Designing an antibody against a WG repeat-containing protein

The binder covers an acidic surface of strands and loops on a WG repeat-containing protein from Erysipelotrichia, where aspartates and glutamates lie among tyrosines and glycines. The binder is an antibody Fv, with a heavy chain (HC) and a light chain (LC). All structures and binding effects described here come from computation, not measurement.

The target, possibly one domain of the protein: MPVIVDSFNKNIYIGDKMVGYIGRNVLYINGHKFADISDDGIISYGEYEVGYVDDDNSIIIRDEEAGYIDGDGNFRFYNIKL

The starting design: VH: QVQLLESGAELARPGASVKLSCKASGYISPGFSIQWVRQRPGQGLEWIGAITLHRGTTRYSQKFKGKATLTADTSSSTASMQLSSLASEDSAVYYCARIFLDSAYWGQGTSVTVSS VL: DIQMTQSPSSLSASLGGKVTITCKANQDIYKQVAWYQHKPGKGPRLLIYYASRLASGISSRFSGSGSGRDYSFSISNLEPEDAATYYCLQQHNGLRTFGGGTKLEIK

Computed backbone of the complex, before any changes:
Amino acid sequence: MPVIVDSFNKNIYIGDKMVGYIGRNVLYINGHKFADISDDGIISYGEYEVGYVDDDNSIIIRDEEAGYIDGDGNFRFYNIKL
Amino acid sequence: QVQLLESGAELARPGASVKLSCKASGYISPGFSIQWVRQRPGQGLEWIGAITLHRGTTRYSQKFKGKATLTADTSSSTASMQLSSLASEDSAVYYCARIFLDSAYWGQGTSVTVSS
Amino acid sequence: DIQMTQSPSSLSASLGGKVTITCKANQDIYKQVAWYQHKPGKGPRLLIYYASRLASGISSRFSGSGSGRDYSFSISNLEPEDAATYYCLQQHNGLRTFGGGTKLEIK
Repeated sequence: MPVIVDSFNKNIYIGDKMVGYIGRNVLYINGHKFADISDDGIISYGEYEVGYVDDDNSIIIRDEEAGYIDGDGNFRFYNIKL
Repeated sequence: QVQLLESGAELARPGASVKLSCKASGYISPGFSIQWVRQRPGQGLEWIGAITLHRGTTRYSQKFKGKATLTADTSSSTASMQLSSLASEDSAVYYCARIFLDSAYWGQGTSVTVSS
Repeated sequence: DIQMTQSPSSLSASLGGKVTITCKANQDIYKQVAWYQHKPGKGPRLLIYYASRLASGISSRFSGSGSGRDYSFSISNLEPEDAATYYCLQQHNGLRTFGGGTKLEIK
């Protein structure tokens, strides 16, 4: 089961490239806040839920799989246009 | 611990459809997903797809797009897989499973036999 | 889709021995690989995840290693109960892929 707190201070990758990191309940990409993430894995832009983390570590954005949480707790996205 | 209860064996003719079910019991989280895997006789395991029960979000292996359709009924905590346009190659044991990074839980499997 | 080429397809080994099975992906999968044991009449059993981590309750006779595209799985001090078919599973993208399997016989 994914535990979002285990991802705090971990990195965000696309392929081999580190593109950001995970702060406490915030995803940062290219030095800017990209989204909020709740402890239960809800991903939001401001007030609007845009995605979530499935309990199989899959990251779902707008009803499509956008990436996953790897075994080190990093977020790995398939694409930068989230 | 979540237990997965699969529906019974199916016999079908070529061209028909069947619907397999997988009932989850125990705690059902908002992100709860069910995955489907098959094994044809003498062959290895093949991953089919997954569905998030409460949200209905689906993911499919490319091979099974158009063959398998995954649905969920949140009131009964049941995932279903419909297999369409059945052929002899679809004869297999079909498993529902919960496959995580660090653990996995499997149903007992449902046998589907397509006789030509 | 990611392809996983598993080798060998079968092997036979003696009690107390050691075997090694490999999987090669057709692209980098960043250690997102698991190894499963599958016996007739039972569901598959997770042994190793994230390339090298031992699953809960699994004997340390099982081990895994690898990075990039190349991953290995080993069983040391073989016991009769190790006779089974073993599969790698890639979990890098949302589309999982099993290797072709390795049937292990204990002689």

Numbering is sequential along each chain and follows no antibody scheme. Binder residues carry HC or LC, and residues without a chain label are the target's. Each trial is made on the current lead, the best design so far, and compared with it.

1. What happens when HC Q35D and HC L101N bring an acid into CDR-H1 and an amide into CDR-H3? The result is a large predicted loss. HC Q35 only grazes D56, while HC L101 rests against G71. The variant cannot be placed reliably on the target. An aspartate near D56 could be repelled, and asparagine gives up a nonpolar contact, but the two effects cannot be separated.

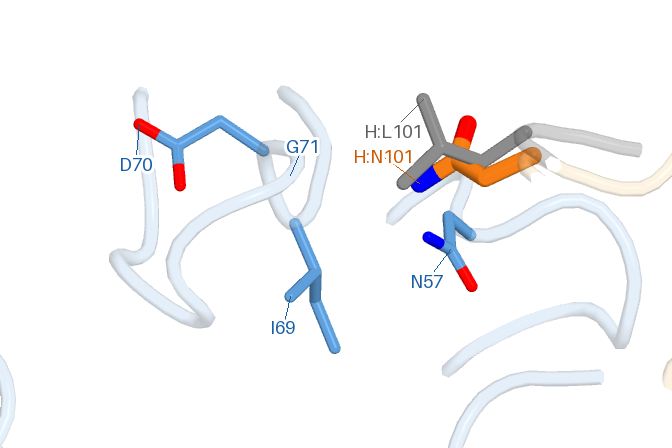
HC L101N near target N57, D70 and G71, with the variant laid onto the earlier pose; close-ups show the old side chain in gray, the new one in orange and target residues in blue. Throughout, dashed lines are the polar contacts of just the one model drawn; the text counts only contacts that most of the models share.

2. Does LC G94R, a positive charge in CDR-L3, suit this acidic surface? It is expected to hurt. The glycine's backbone hydrogen-bonds to E65 and Y78. Arginine instead forms a salt bridge with D54 and lies against S58, I60 and E65. Elsewhere, hydrogen bonds from HC S33 to D55 and from LC Q32 to the G71 backbone disappear. The new salt bridge apparently does not repay the rearrangement.

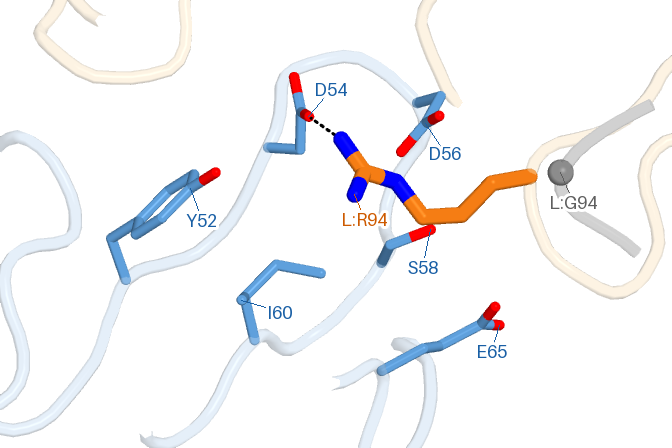
LC G94R near target D54, S58, I60 and E65, with the old binder laid onto the new pose.

3. Is there room for the extra methyl group of HC S33T in CDR-H1? This variant is inferior by the score. The serine hydrogen-bonds to D55 through both backbone and side chain, whereas the threonine design has no dependable pose. The hydroxyl survives, so the branch may crowd the site or turn that hydroxyl away.

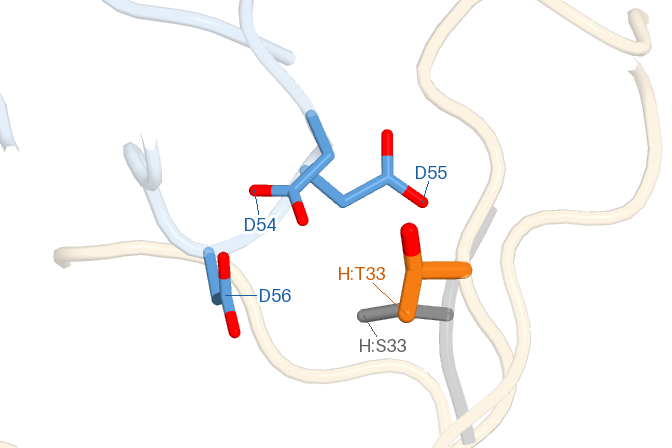
HC S33T beside target D54, D55 and D56.

4. Can a ring stand in for an amide, as in LC Q32H? The prediction is a large loss. This CDR-L1 glutamine lies against Y68 and D70 and hydrogen-bonds to the G71 backbone. With histidine, the binder's position is uncertain. The stiffer ring may be unable to follow the path of the flexible glutamine.

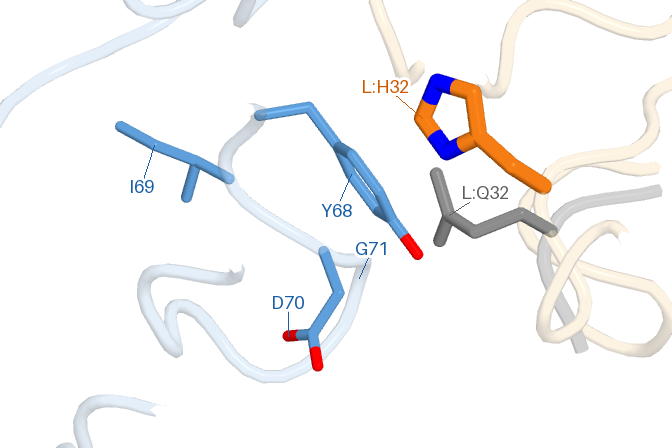
LC Q32H near target Y68, D70 and G71.

5. How does the design respond to HC G31P in CDR-H1 together with LC H92Y in CDR-L3? The pair is expected to hurt badly. HC G31 makes a backbone-to-backbone hydrogen bond with D55, and LC H92 both touches and hydrogen-bonds to Y68. No trustworthy complex emerges for the variant. Proline restricts the backbone and tyrosine needs more room than histidine, so either could be responsible.

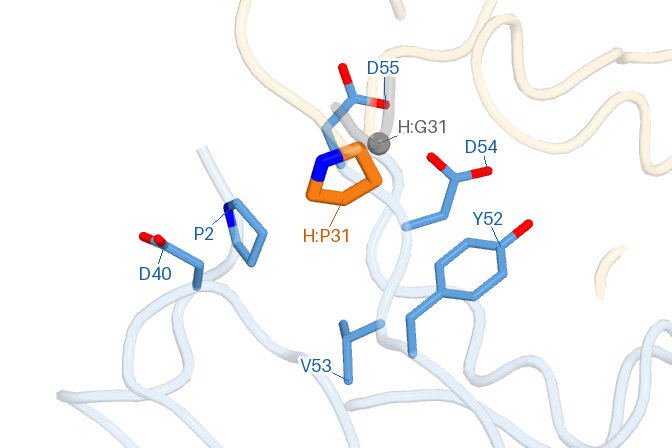
HC G31P near target Y52, V53, D54 and D55.

6. What about HC S29V in CDR-H1 with LC Y50R in CDR-L2? The variant is far inferior by the score. HC S29 hardly reaches D55, but LC Y50 covers G71 and D72 and hydrogen-bonds to D72. Arginine could in principle pair with that aspartate, yet the model finds no settled arrangement. Losing the ring is a plausible cause, though the valine may contribute.

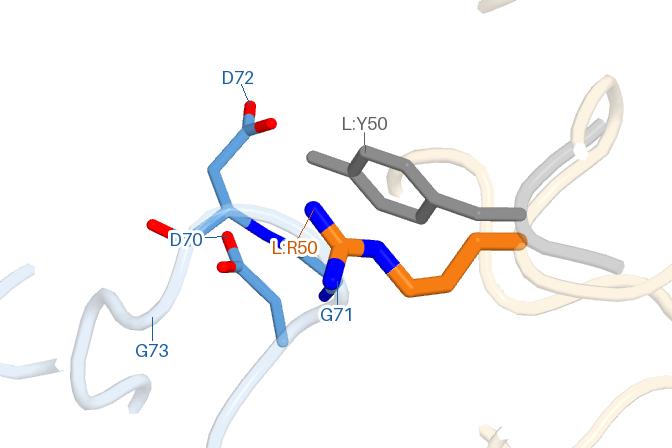
LC Y50R near target D70, G71 and D72, with the variant laid onto the earlier pose.

7. Would a larger aromatic group, LC Y30W, serve CDR-L1 better? A large loss is predicted. The tyrosine sits against G15, D16 and R76 and hydrogen-bonds to D16. Tryptophan is wider and lacks the hydroxyl, which may spoil that fit, although the pose is too uncertain to show how.

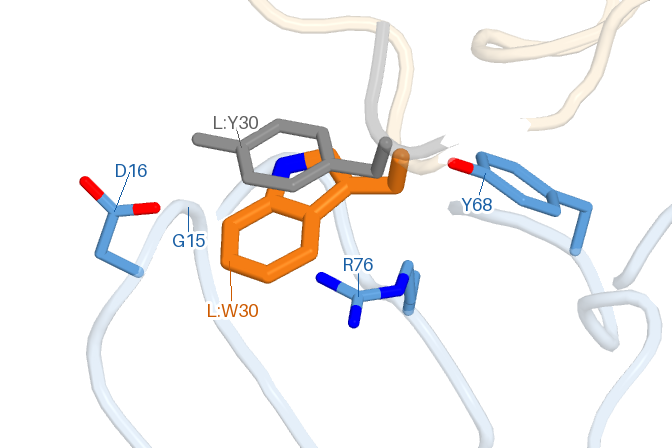
LC Y30W near target G15, D16 and R76, with the variant laid onto the earlier pose.

8. What follows from HC F32N in CDR-H1 and HC R55Y in CDR-H2? Together they are expected to hurt considerably. HC F32 merely brushes D54 and D55, while HC R55 forms a salt bridge with E49 and leans on Y52. The variant's contacts cannot be read with confidence. Tyrosine cannot supply the positive charge, and removing the phenylalanine could also unsettle its own loop.

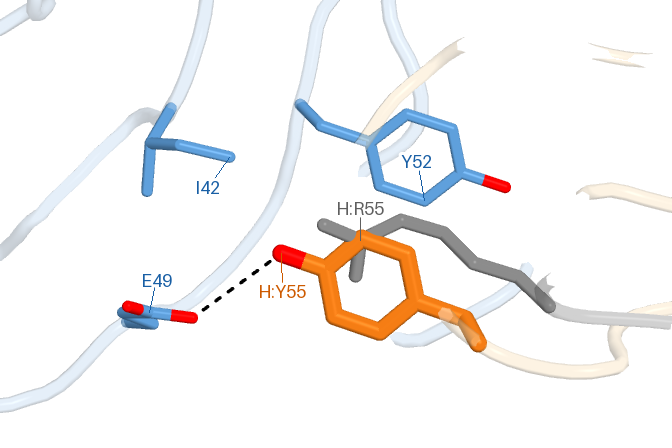
HC R55Y near target I42, E49 and Y52.

9. How do proline and leucine fare at two contact sites, in HC R55P and LC Y30L? They bring a large predicted loss, with no reliable placement. Proline cannot reproduce the arginine's salt bridge to E49, and leucine cannot make the tyrosine's hydrogen bond to D16. Each mutation removes a polar link, and their shares of the loss are unknown.

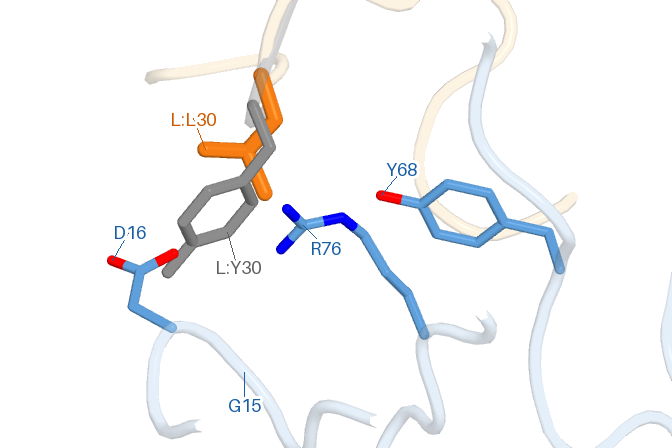
LC Y30L near target G15, D16 and R76.

10. Could LC Y30D take advantage of the nearby R76? This design is far inferior by the score and yields no convincing pose. Aspartate removes the ring and puts a negative charge near D16, which already has LC D28 close by. Since tryptophan also loses on its own, the site seems to favor tyrosine's particular combination of shape and hydroxyl.

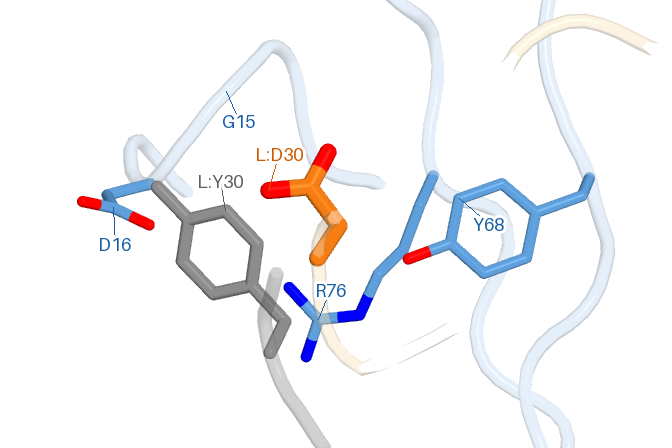
LC Y30D near target G15, D16 and R76.

11. What if HC G31P is paired with LC Y50I? The predicted loss is large, and the binding arrangement is unresolved. Proline may distort the backbone that bonds to D55, while isoleucine offers neither a flat face for G71 nor a hydroxyl for D72. Both trials with HC G31P lose, but neither tests it alone.

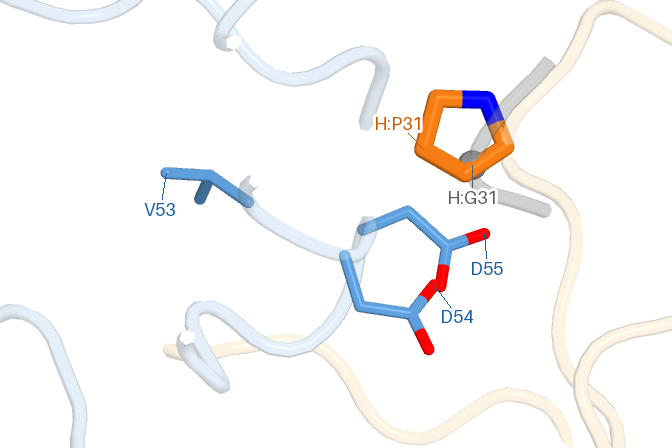
HC G31P beside target V53, D54 and D55.

12. Is a smaller polar ring, LC Y50H, enough at this position? It is expected to hurt greatly, and no firm pose is found. Histidine can form hydrogen bonds, but it is shorter than tyrosine. It may be unable to cover G71 and reach D72 at once.

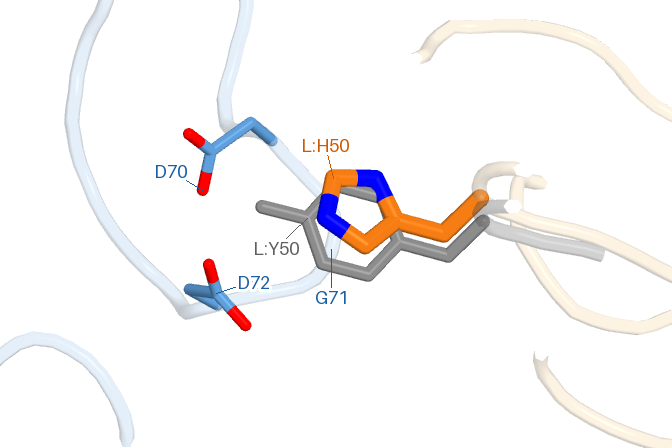
LC Y50H beside target D70, G71 and D72.

13. Does CDR-H3 tolerate the modest trim of HC L101V? The variant is far inferior by the score. Leucine lies against G71, while the valine design has no secure position on the target. Valine is still nonpolar, so reach or loop shape may matter, but this small contact does not explain so large an effect.

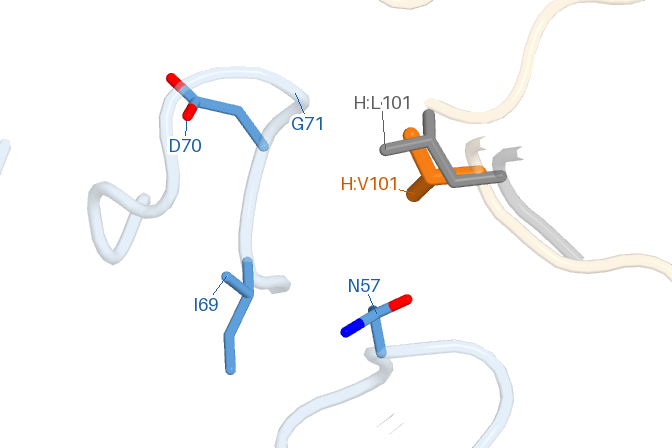
HC L101V near target N57, D70 and G71.

14. What does HC F100M do by exchanging a CDR-H3 ring for a flexible chain? It gives a large predicted gain. Phenylalanine touches M1 and D55, and methionine keeps only the contact with D55. A slimmer, more adaptable side chain may settle more easily here, though the contacts alone do not account for the gain. The mutation is carried forward in the current lead.

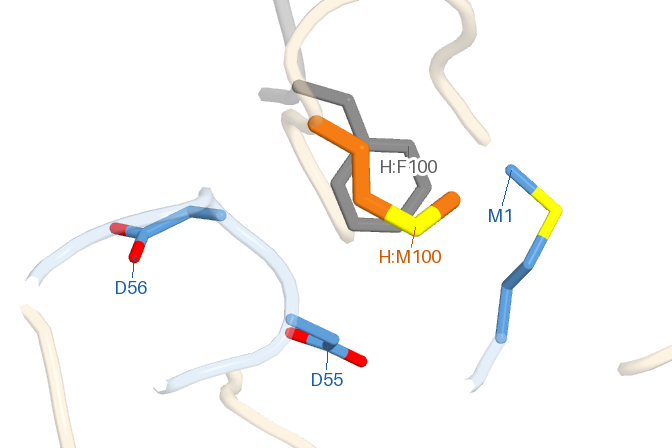
HC F100M near target M1, D55 and D56.

15. With that methionine in place, how do HC L101I and LC Q32H perform? They are expected to hurt severely, and the complex is poorly defined. In the current lead, HC L101 only skims N57, D70 and G71, while LC Q32 retains its contacts with Y68, D70 and the G71 backbone. The histidine already loses alone in trial 4, so this says little about isoleucine.

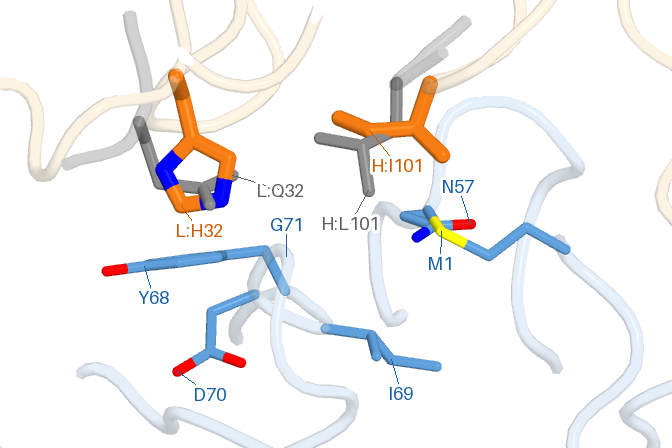
LC Q32H and HC L101I near target N57, Y68, D70 and G71.

16. Can the heavy chain accommodate two larger side chains, HC G31R and HC H54Y? The pair is expected to help. HC R31 keeps the glycine's backbone bond to D55, adds hydrogen bonds to the backbones of D40 and V53, and lies against I42 and Y52. In CDR-H2, HC H54 has no lasting target contact, whereas the tyrosine hydrogen-bonds to E49 and rests on E49 and Y52. Nearby, HC F32 gains contact with D55, and HC S33 gains a backbone bond to D54 while losing its side-chain bond to D55. D54 also loses its hydrogen bond with HC T52 and its salt bridge with HC R59. The wider coverage seems to outweigh these losses, though neither mutation can be credited alone. Both join the current lead.

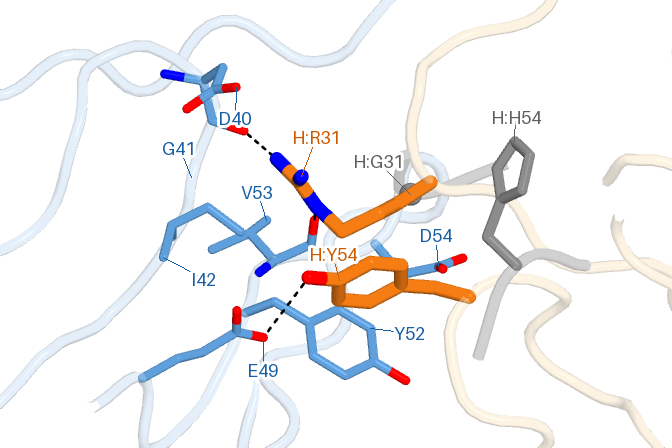
HC G31R and HC H54Y near target D40, I42, E49, Y52 and V53.

17. Can LC Y50S do the tyrosine's job with a hydroxyl but no ring? It is inferior by the score. The tyrosine now spans D70, G71 and D72 and hydrogen-bonds to D72, while serine scarcely reaches G71. The hydrogen bond from LC Y30 to D16 also disappears. As with histidine, the ring's full reach appears to be what is missing, and the current lead stays.

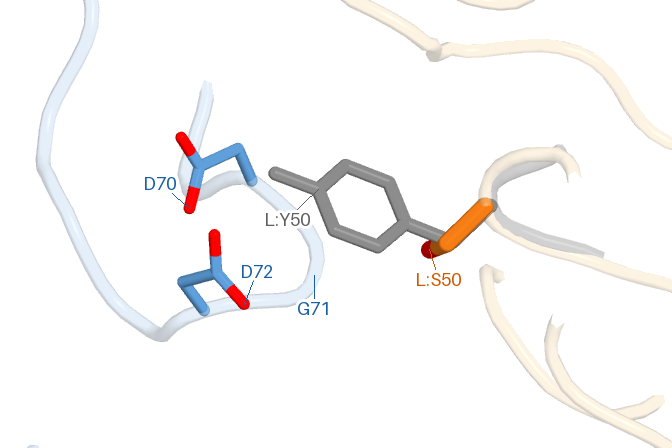
LC Y50S beside target D70, G71 and D72.

The best design overall comes from trial 16 and carries HC G31R/H54Y/F100M. It is far superior to the start by the score, and its interface is predicted with confidence.

The final design: VH: QVQLLESGAELARPGASVKLSCKASGYISPRFSIQWVRQRPGQGLEWIGAITLYRGTTRYSQKFKGKATLTADTSSSTASMQLSSLASEDSAVYYCARIMLDSAYWGQGTSVTVSS VL: DIQMTQSPSSLSASLGGKVTITCKANQDIYKQVAWYQHKPGKGPRLLIYYASRLASGISSRFSGSGSGRDYSFSISNLEPEDAATYYCLQQHNGLRTFGGGTKLEIK

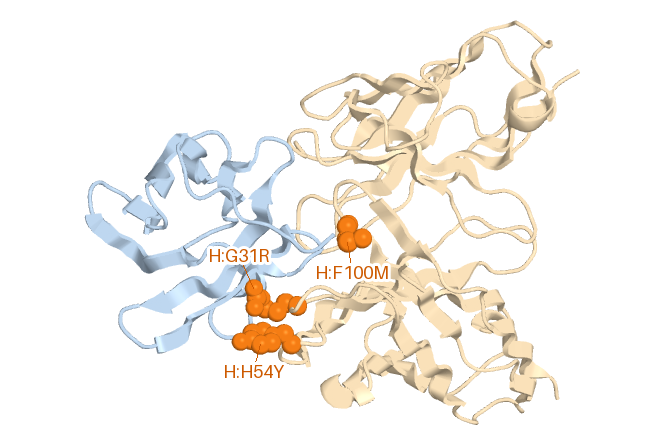
The whole final complex, with the target in pale blue, the binder in pale orange and the side chains that differ from the start as orange spheres.

For this target, the predictions favor positive charges placed where they fit the acidic surface: HC R55 at E49, HC R98 at D55, HC R59 and LC R96 at D56, and LC R53 at D72. Beside D54 and D55, they favor a small serine at HC 33 and a flexible methionine at HC 100. Arginine at HC 31 and tyrosine at HC 54, tested only together, extend the interface around Y52. On the light chain, they favor tyrosines at LC 30 and LC 50, each combining a flat contact with a hydrogen bond to an aspartate. Glutamine at LC 32 and histidine at LC 92 hold the area around Y68, and leucine remains the preferred choice at HC 101.

The predictions argue against replacing either of those light-chain tyrosines, even with another ring, and against seemingly mild swaps at HC 33, HC 101 and LC 32. Added prolines and acids appear only in losing designs, though mostly alongside other mutations. Positive charge alone is not enough either: at LC 94, a glycine bonding through its backbone is favored over an arginine that makes a salt bridge.